User: The target is a fimbrial protein from Gammaproteobacteria: MIRLWLGLSLLAFSGALLAECELNSTQRSVDYLPVRPAERQQAGDKPVALPDKQFVLYVHCDKPQRIRLFFDSAYAQNGRFALGNHGEMNITAGQAVADDRDVMLVPVRSAGAPITAEAAKRSRIVLNQGIAFVQGEEIEASQLSVVLNVASMMESQAITDRVTYRGNLQIRVVTP

The starting minibinder is: MTDEEIRRLLEDFPEDPGIYWLEFDPATGRLNVSVFQLPGMTDEELIRFFRDDPDGRRAFEALAR

A model of the two together, with the target as the first chain:
């Protein structure tokens, strides 16, 4: 009786120790803001584009698995990735490689959703949705890389004091 | 960081100072994004910002690497 209870406890701990996949990326990118006062005045009410930023996501799994990426934000507003009250981020994924093979991207609505959309080399990142990776059918891989391009826009406004705008992209690895 | 390190950074600082900064945190899977705009600051005010302000210190550390 006592040995069976201890056996169940050990199985539970063993399950908690199984690491499936790790996520890493390019750690940082920093620029001086290049928009001059004259360009801001000339833009008027038009949005001002910030320099595009590319981040390479790396996923490493202990064994080949189906890999999906899901995206959300603590700063989400009106279904978009907000950057402060006056900006937004537009994010696309592309250049996906799984176990040294080029793969295509498919948007998926949930972690368990079937793949029904057409595959593409690039996919826009949509708030609270994900992407799956296919080579004909959905891939199984132990290593995946994908490039995110972050294109941010800010509303043009006169700035007379220090201003800080914040946003984020939360990335989750899912193995359905 | 020292005032001298900050002064060296400021030698190349643009006339309309601002910082566009992205940083990935592998522990959380989060890409953090910040835009700072610092209009009308003197060199001494910029030194204080990079030295004393928590956001300024993080930005300086990112720029110095």
């Amino acid at each position: 009786m006592i040995r069976l209870w201890l056996g169940l406890s050990l199985l539970a701990f063993s399950g908690a120790l199984l690491a499936e996949c790790e996520l890493n990326s390019t750690q940082r990118s920093v620029d001086y803001l290049p928009v001059r006062p004259a360009e801001r005045q000339q833009a008027g009410d038009k949005p001002v584009a910030l320099p595009d930023k590319q981040f390479v996501l790396y996923v490493h799994c202990d064994k080949p698995q189906r890999i999906r990426l899901f995206f959300d934000s603590a700063y989400a507003q009106n279904g978009r990735f907000a950057l402060g009250n006056h900006g937004e981020m537009n994010i696309t994924a592309g250049q996906a490689v799984a176990d040294d093979r080029d793969v295509m991207l498919v948007p998926v609505r949930s972690a368990g959703a079937p793949i029904t959309a057409e595959a593409a080399k690039r996919s826009r990142i949509v708030l609270n949705q994900g992407i799956a990776f296919v080579q004909g059918e959905e891939i199984e891989a132990s290593q995946l890389s994908v490039v995110l391009n972050v294109a941010s826009m800010m509303e043009s406004q006169a700035i007379t004091d220090r201003v800080t705008y914040r946003g984020n992209l939360q990335i989750r690895v899912v193995t359905p | 960081m020292t005032d001298e390190e900050i002064r060296r950074l400021l030698e190349d600082f643009p006339e309309d100072p601002g910082i566009y900064w992205l940083e990935f945190d592998p522990a959380t899977g989060r890409l953090n994004v910040s835009v700072f705009q610092l209009p009308g600051m003197t060199d001494e005010e910029l030194i204080r910002f990079f030295r004393d302000d928590p956001d300024g210190r993080r930005a300086f550390e990112a720029l110095a690497r």

Where do they meet?

Expert: The binder's first strand pairs with the target's backbone from Gln27 to Leu33, and its second with the stretch from Val163 to Ile171. Binder loops and helices reach nearby target side chains, including Tyr32, Arg162 and Arg166. Every structure and effect on binding here comes from computation, not experiment. Each design is compared with the working design, the best so far.

User: What happens when the binder carries asparagine 32 to isoleucine and alanine 62 to leucine?

Expert: Binding probably deteriorates. Ile32, on the second strand, only grazes the target, as asparagine does. Helical Leu62 gains packing against target Val30, but the pose shifts and binder Glu23 loses its salt bridge to target Arg28.

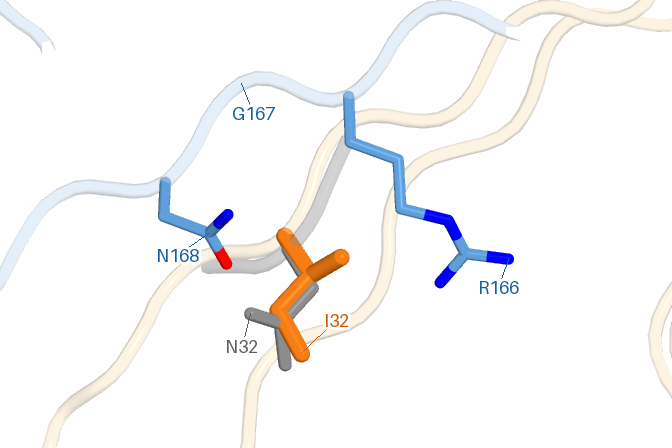
Asparagine 32 to isoleucine near target Arg166, Gly167 and Asn168, with the old side chain gray, the new orange and target residues blue. Each close-up shows one of several predicted models, with close polar atoms joined by dashes; the description keeps to bonds found in a majority of the models.

User: What would you expect from tryptophan 21 to arginine with alanine 62 to valine?

Expert: Expect weaker binding, likely. On the first strand, Arg21 trades packing against target Val30 for a salt bridge to Asp31, while Val62 hardly reaches the target. The strand's backbone pairing also changes, which may outweigh the new charge pair.

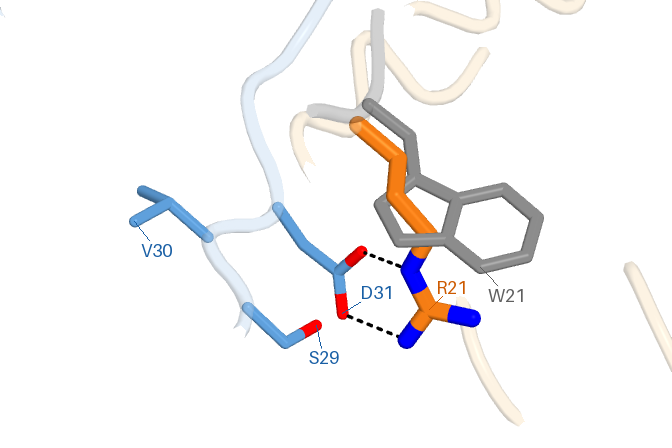
Tryptophan 21 to arginine beside target Ser29, Val30 and Asp31.

User: Is glutamine 37 to lysine with alanine 62 to tyrosine predicted to be better?

Expert: No, predicted far worse. Lys37, ending the second strand, leaves target Ile159 for Met154 and Tyr165, nonpolar company that may suit a charge poorly. Tyr62 meets target Val30, but binder Phe24 loses its backbone bond to target Gln27.

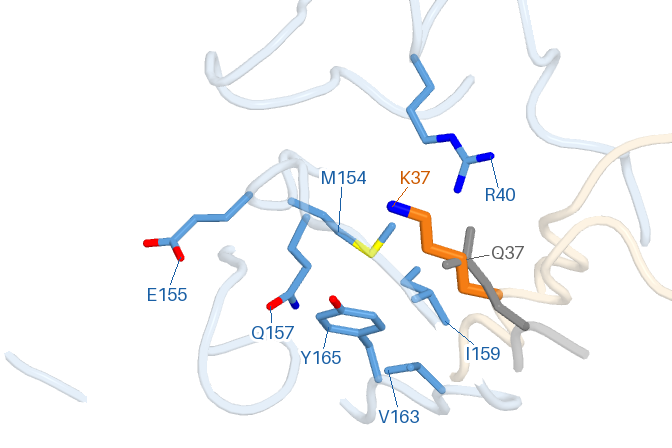
Glutamine 37 to lysine near target Met154, Ile159 and Tyr165.

User: What happens with tyrosine 20 to phenylalanine and leucine 22 to methionine?

Expert: Binding probably stays level. On the first strand, Phe20 still rests against target Leu50, Pro51 and Lys53, so the lost hydrogen bond to Ser152 seems dispensable. Met22 keeps leucine's contacts with target Lys53, Phe55 and Val150.

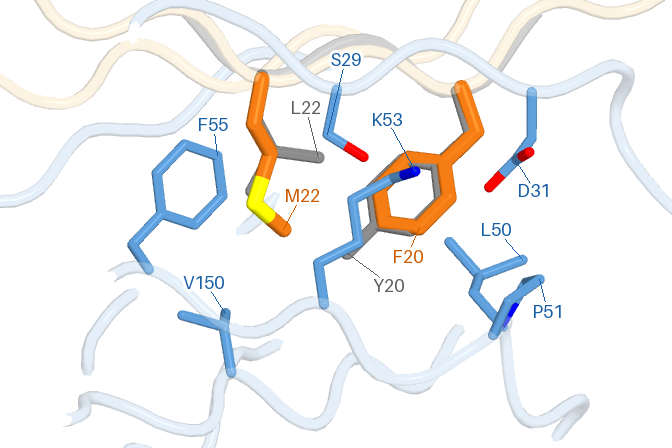
Tyrosine 20 to phenylalanine and leucine 22 to methionine near target Leu50, Lys53 and Phe55.

User: What would you expect from tryptophan 21 to leucine with glutamine 37 to tyrosine?

Expert: Expect much stronger binding, probably. Leu21 keeps target Val30 and adds Arg28. Tyr37 retains glutamine's backbone bond and its contact with target Ile159, while also packing against Leu33, Val163 and Tyr165. An aromatic ring plausibly fills this hydrophobic patch better, though the two replacements share the credit. This becomes the working design.

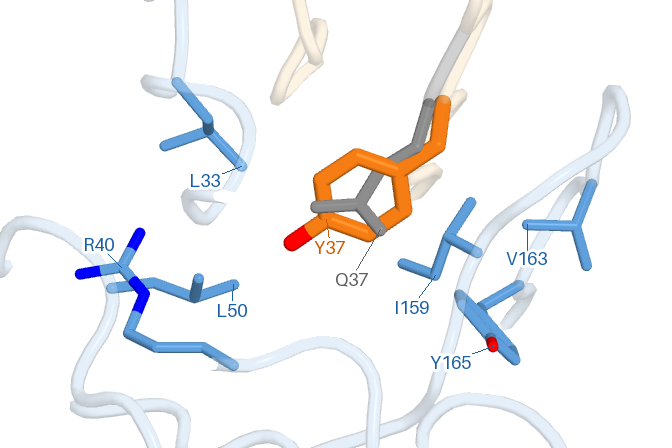
Glutamine 37 to tyrosine among target Leu33, Ile159, Val163 and Tyr165.

User: Is isoleucine 19 to arginine with proline 39 to histidine predicted to improve on that?

Expert: No, predicted far worse. Arg19, on the first strand, gains packing against target Tyr32. However, His39 gives up proline's hold on the target's Ile159, Thr160 and Asp161 loop, and both binder strands lose hydrophobic contacts.

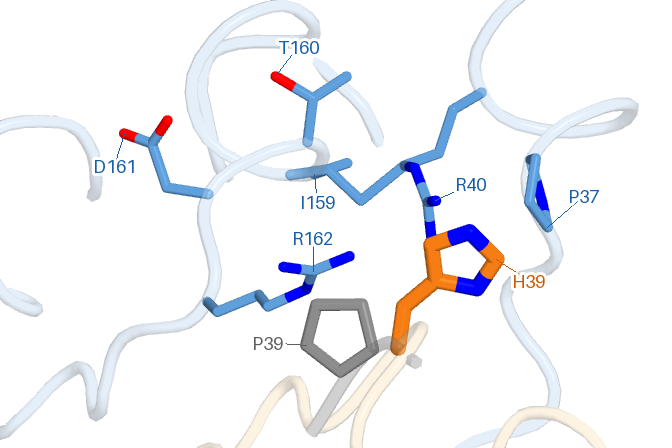
Proline 39 to histidine near target Pro37, Ile159, Thr160 and Asp161.

User: What happens with leucine 9 to histidine and aspartate 55 to isoleucine?

Expert: Binding probably weakens. His9, in the first helix, gains a hydrogen bond to target Tyr32, but Ile55, in the third, cannot keep aspartate's salt bridge to target Arg166. Contacts around target Arg162 also rearrange. The missing charge is a plausible cost.

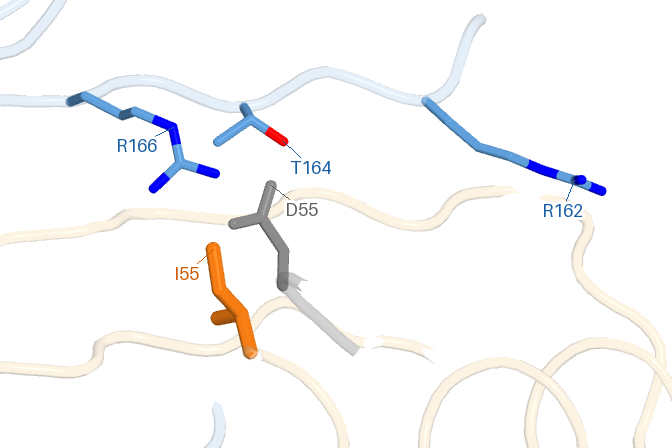
Aspartate 55 to isoleucine near target Arg162, Thr164 and Arg166.

User: What would you expect from glutamate 15 to aspartate with arginine 30 to methionine?

Expert: Expect roughly unchanged binding. Loop position 15 only brushes target Val35 either way. On the second strand, Met30 keeps target Asn168 but loses arginine's packing and hydrogen bond with Gln170, which apparently matter little.

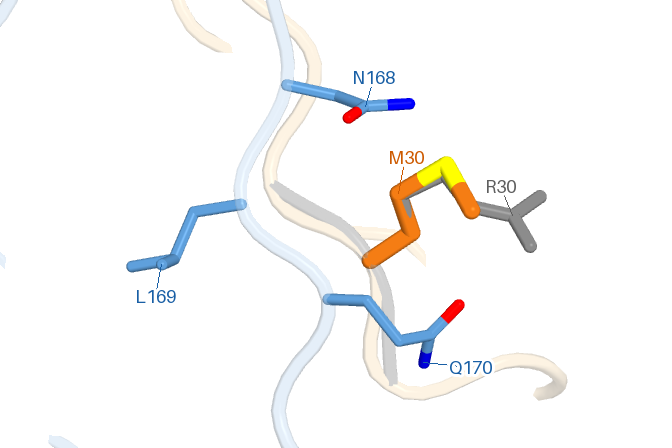
Arginine 30 to methionine beside target Asn168, Leu169 and Gln170.

User: Is glycine 29 to leucine with leucine 31 to serine predicted to bind better?

Expert: No, predicted far worse, and no reliable pose emerges. In the working design, these second-strand residues bond to the backbone of target Ile171 and Leu169, and Leu31 lies against target Phe55. Crowding at 29 or lost hydrophobic bulk at 31 could be responsible.

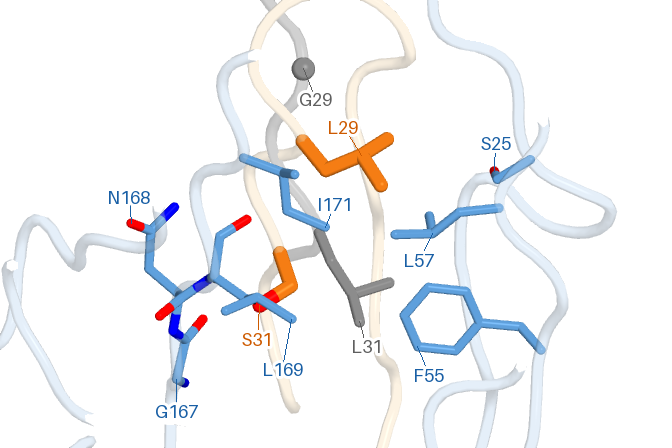
Glycine 29 to leucine and leucine 31 to serine near target Phe55, Leu169 and Ile171.

User: What happens with glycine 18 to glutamate and leucine 22 to methionine?

Expert: Binding probably deteriorates. Glu18, starting the first strand, adds packing against target Leu33 and a salt bridge to Arg40, while Met22 adds target Val150. These gains don't explain the result. Met22 appears in an earlier level design, so suspicion leans toward glutamate.

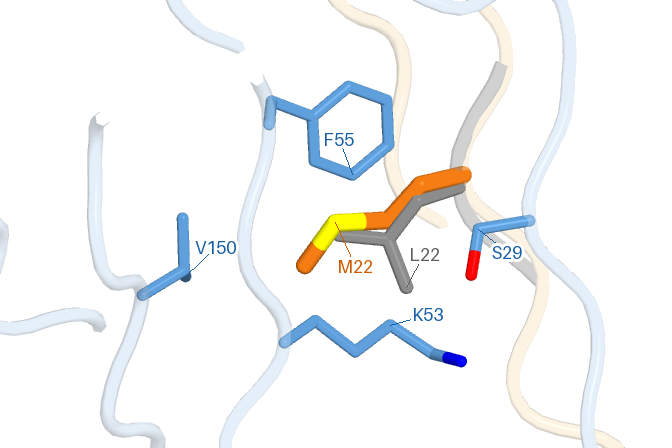
Leucine 22 to methionine beside target Ser29, Lys53, Phe55 and Val150.

User: What would you expect from aspartate 55 to glutamate with leucine 63 to isoleucine?

Expert: Expect weaker binding, likely. Both third-helix residues keep their partners: Glu55 pairs with target Arg166, and Ile63 touches target Val30 and Tyr32. The contacts offer no explanation, though isoleucine generally suits helices less well than leucine.

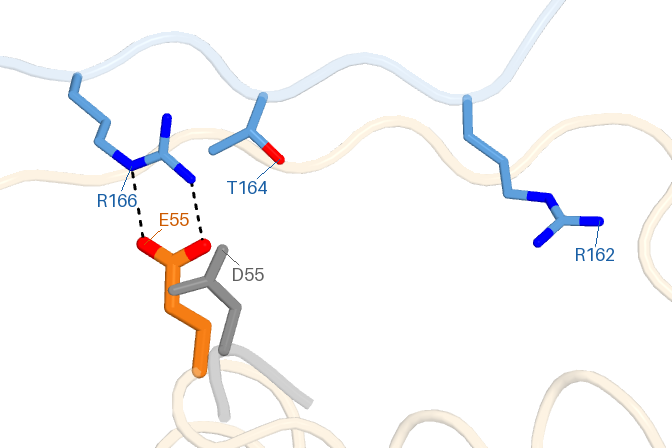
Aspartate 55 to glutamate near target Arg162, Thr164 and Arg166.

User: Is arginine 30 to serine with proline 39 to isoleucine predicted to be better?

Expert: No, predicted comparable. Ser30 loses the hydrogen bond to target Gln170, again at little apparent cost. Ile39 lets go of target Ile159 but, unlike histidine, stays against Thr160 and Asp161, which may be enough.

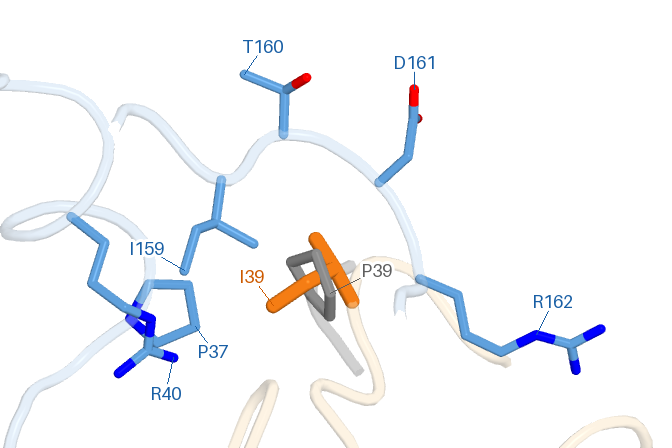
Proline 39 to isoleucine near target Ile159, Thr160 and Asp161.

User: What happens with glycine 18 to leucine and proline 26 to glutamate?

Expert: Binding probably improves. Leu18 keeps the backbone bond to target Leu33 and adds hydrophobic packing against Leu50. Glu26, in the loop between the strands, has no lasting target contact, where proline has only glancing ones. The pose shifts: binder Asp16 gains a salt bridge to target Arg40, while binder Tyr20 leaves target Leu50 and Pro51. The benefit may come from the whole rearrangement. This is now the working design.

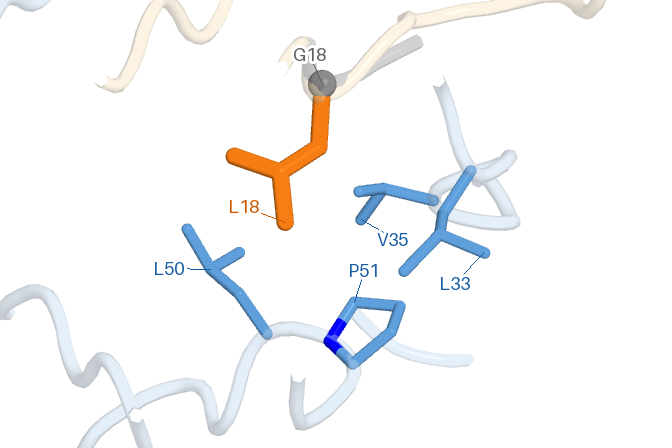
Glycine 18 to leucine near target Leu33 and Leu50, with the old binder laid onto the new pose.

User: What would you expect from aspartate 16 to glutamate with glutamate 45 to aspartate?

Expert: Expect binding to weaken, probably. Loop residue Glu16 stays against target Val35 but loses the salt bridge to Arg40. Asp45, in the second helix, loses glutamate's bridge to target Arg162, and the pose shifts. Keeping a charge evidently doesn't guarantee keeping its partner.

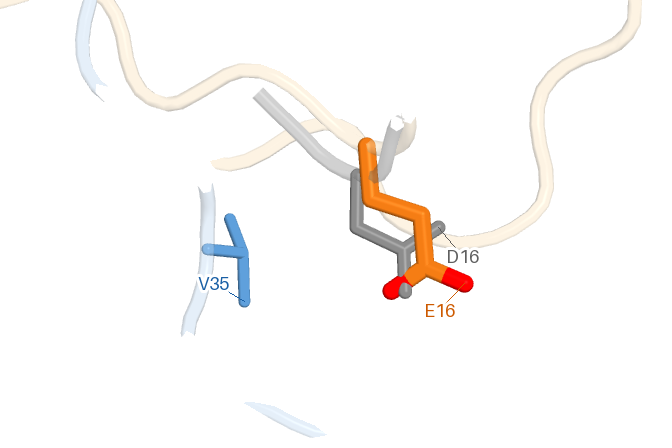
Aspartate 16 to glutamate beside target Val35, with the old binder laid onto the new pose.

User: Is glutamate 15 to tryptophan with tyrosine 20 to aspartate predicted to be better?

Expert: No, predicted far worse. Trp15 gains packing against target Pro34 and Arg36, but Asp20 replaces a ring with a negative charge close to target Asp31. Repulsion may contribute, and as the pose shifts, binder Pro14 loses target Tyr32 and Pro34.

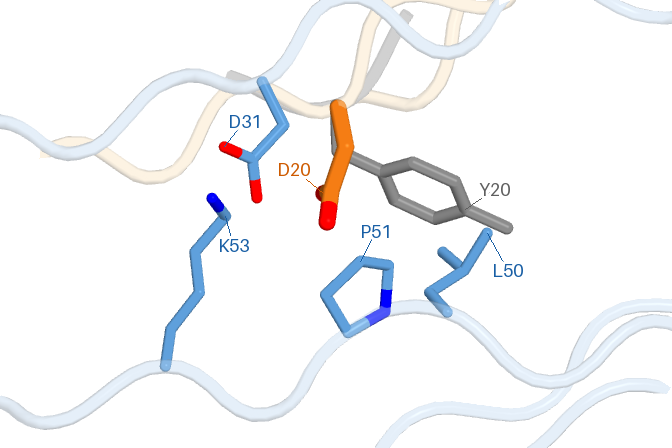
Tyrosine 20 to aspartate near target Asp31 and Lys53, with the old binder laid onto the new pose.

User: What happens with asparagine 32 to threonine and leucine 63 to valine?

Expert: Binding probably deteriorates sharply. Thr32 makes only slight contact, like asparagine, and Val63 still meets target Val30 and Tyr32, so local contacts explain little. The pose shifts, and binder Arg30 loses its salt bridge to target Asp72.

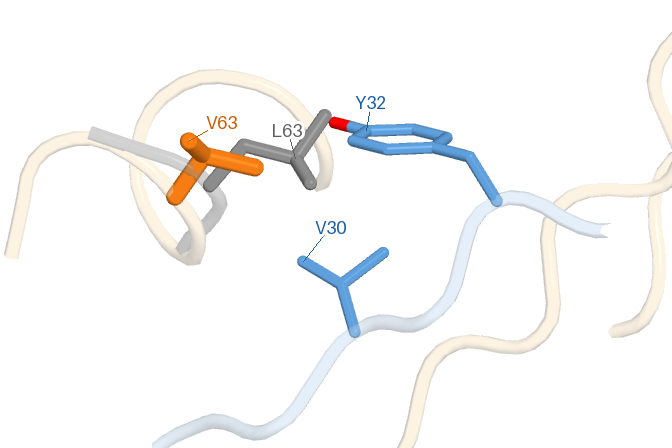
Leucine 63 to valine beside target Val30 and Tyr32, with the old binder laid onto the new pose.

User: What would you expect from leucine 18 to methionine with glutamate 45 to aspartate?

Expert: Expect stronger binding, probably. Met18 keeps leucine's contacts with target Leu33 and Leu50, and binder Tyr20 gains packing against Leu33. Here Asp45 retains the bridge to target Arg162, so its effect seems to depend on context. Flexible methionine may fit better, but neither replacement is isolated. This becomes the working design.

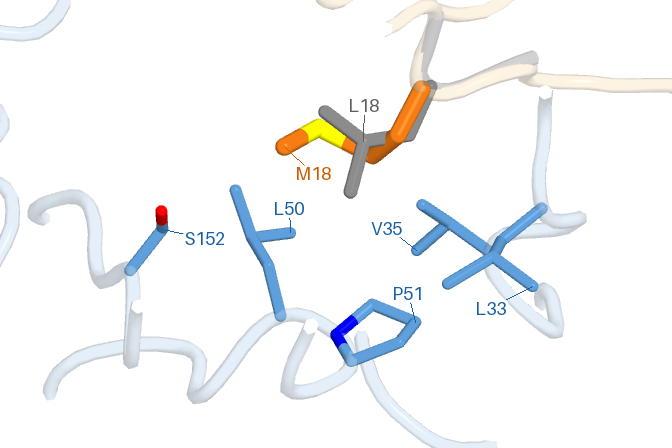
Leucine 18 to methionine near target Leu33, Val35 and Leu50.

User: Which design is best overall?

Expert: That one, predicted to bind far better than the start, with a confidently modelled interface. It carries Met18, Leu21, Glu26, Tyr37 and Asp45: MTDEEIRRLLEDFPEDPMIYLLEFDEATGRLNVSVFYLPGMTDEDLIRFFRDDPDGRRAFEALAR

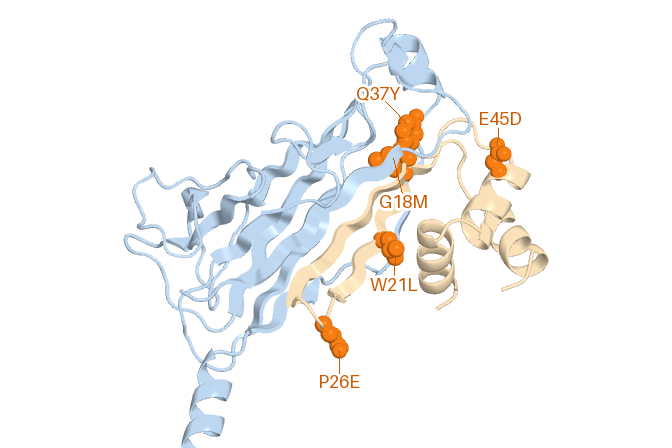
The final complex, target pale blue and binder pale orange, with side chains that differ from the start as orange spheres.

User: What does this target want from a binder?

Expert: The predictions favor two strands paired with the target's backbone and supported by hydrophobic side chains. On the first, they favor methionine or leucine at 18 against target Leu50, an aromatic ring at 20, and leucine at 21. The second strand's pairing has moved by two residues since the start: binder Leu31 now meets target Ile171, binder Val33 meets target Phe55, and binder Val35 meets target Met89. Binder Tyr37 sits among target Val35, Leu50, Met154, Ile159 and Tyr165, with binder Pro39 against the neighboring loop.

Around this core, they favor acidic residues facing the target's arginines: binder Asp16 with Arg40, Asp45 with Arg162, and Asp53 and Asp55 with Arg166. Binder Leu63 covers target Val30 and Tyr32.

They disfavor charges at binder positions 18, 20, 21 and 37, changing Gly29 and Leu31 together, and branching next to the backbone at 32 or 63. Because replacements come in pairs, each warning about a single position remains an inference.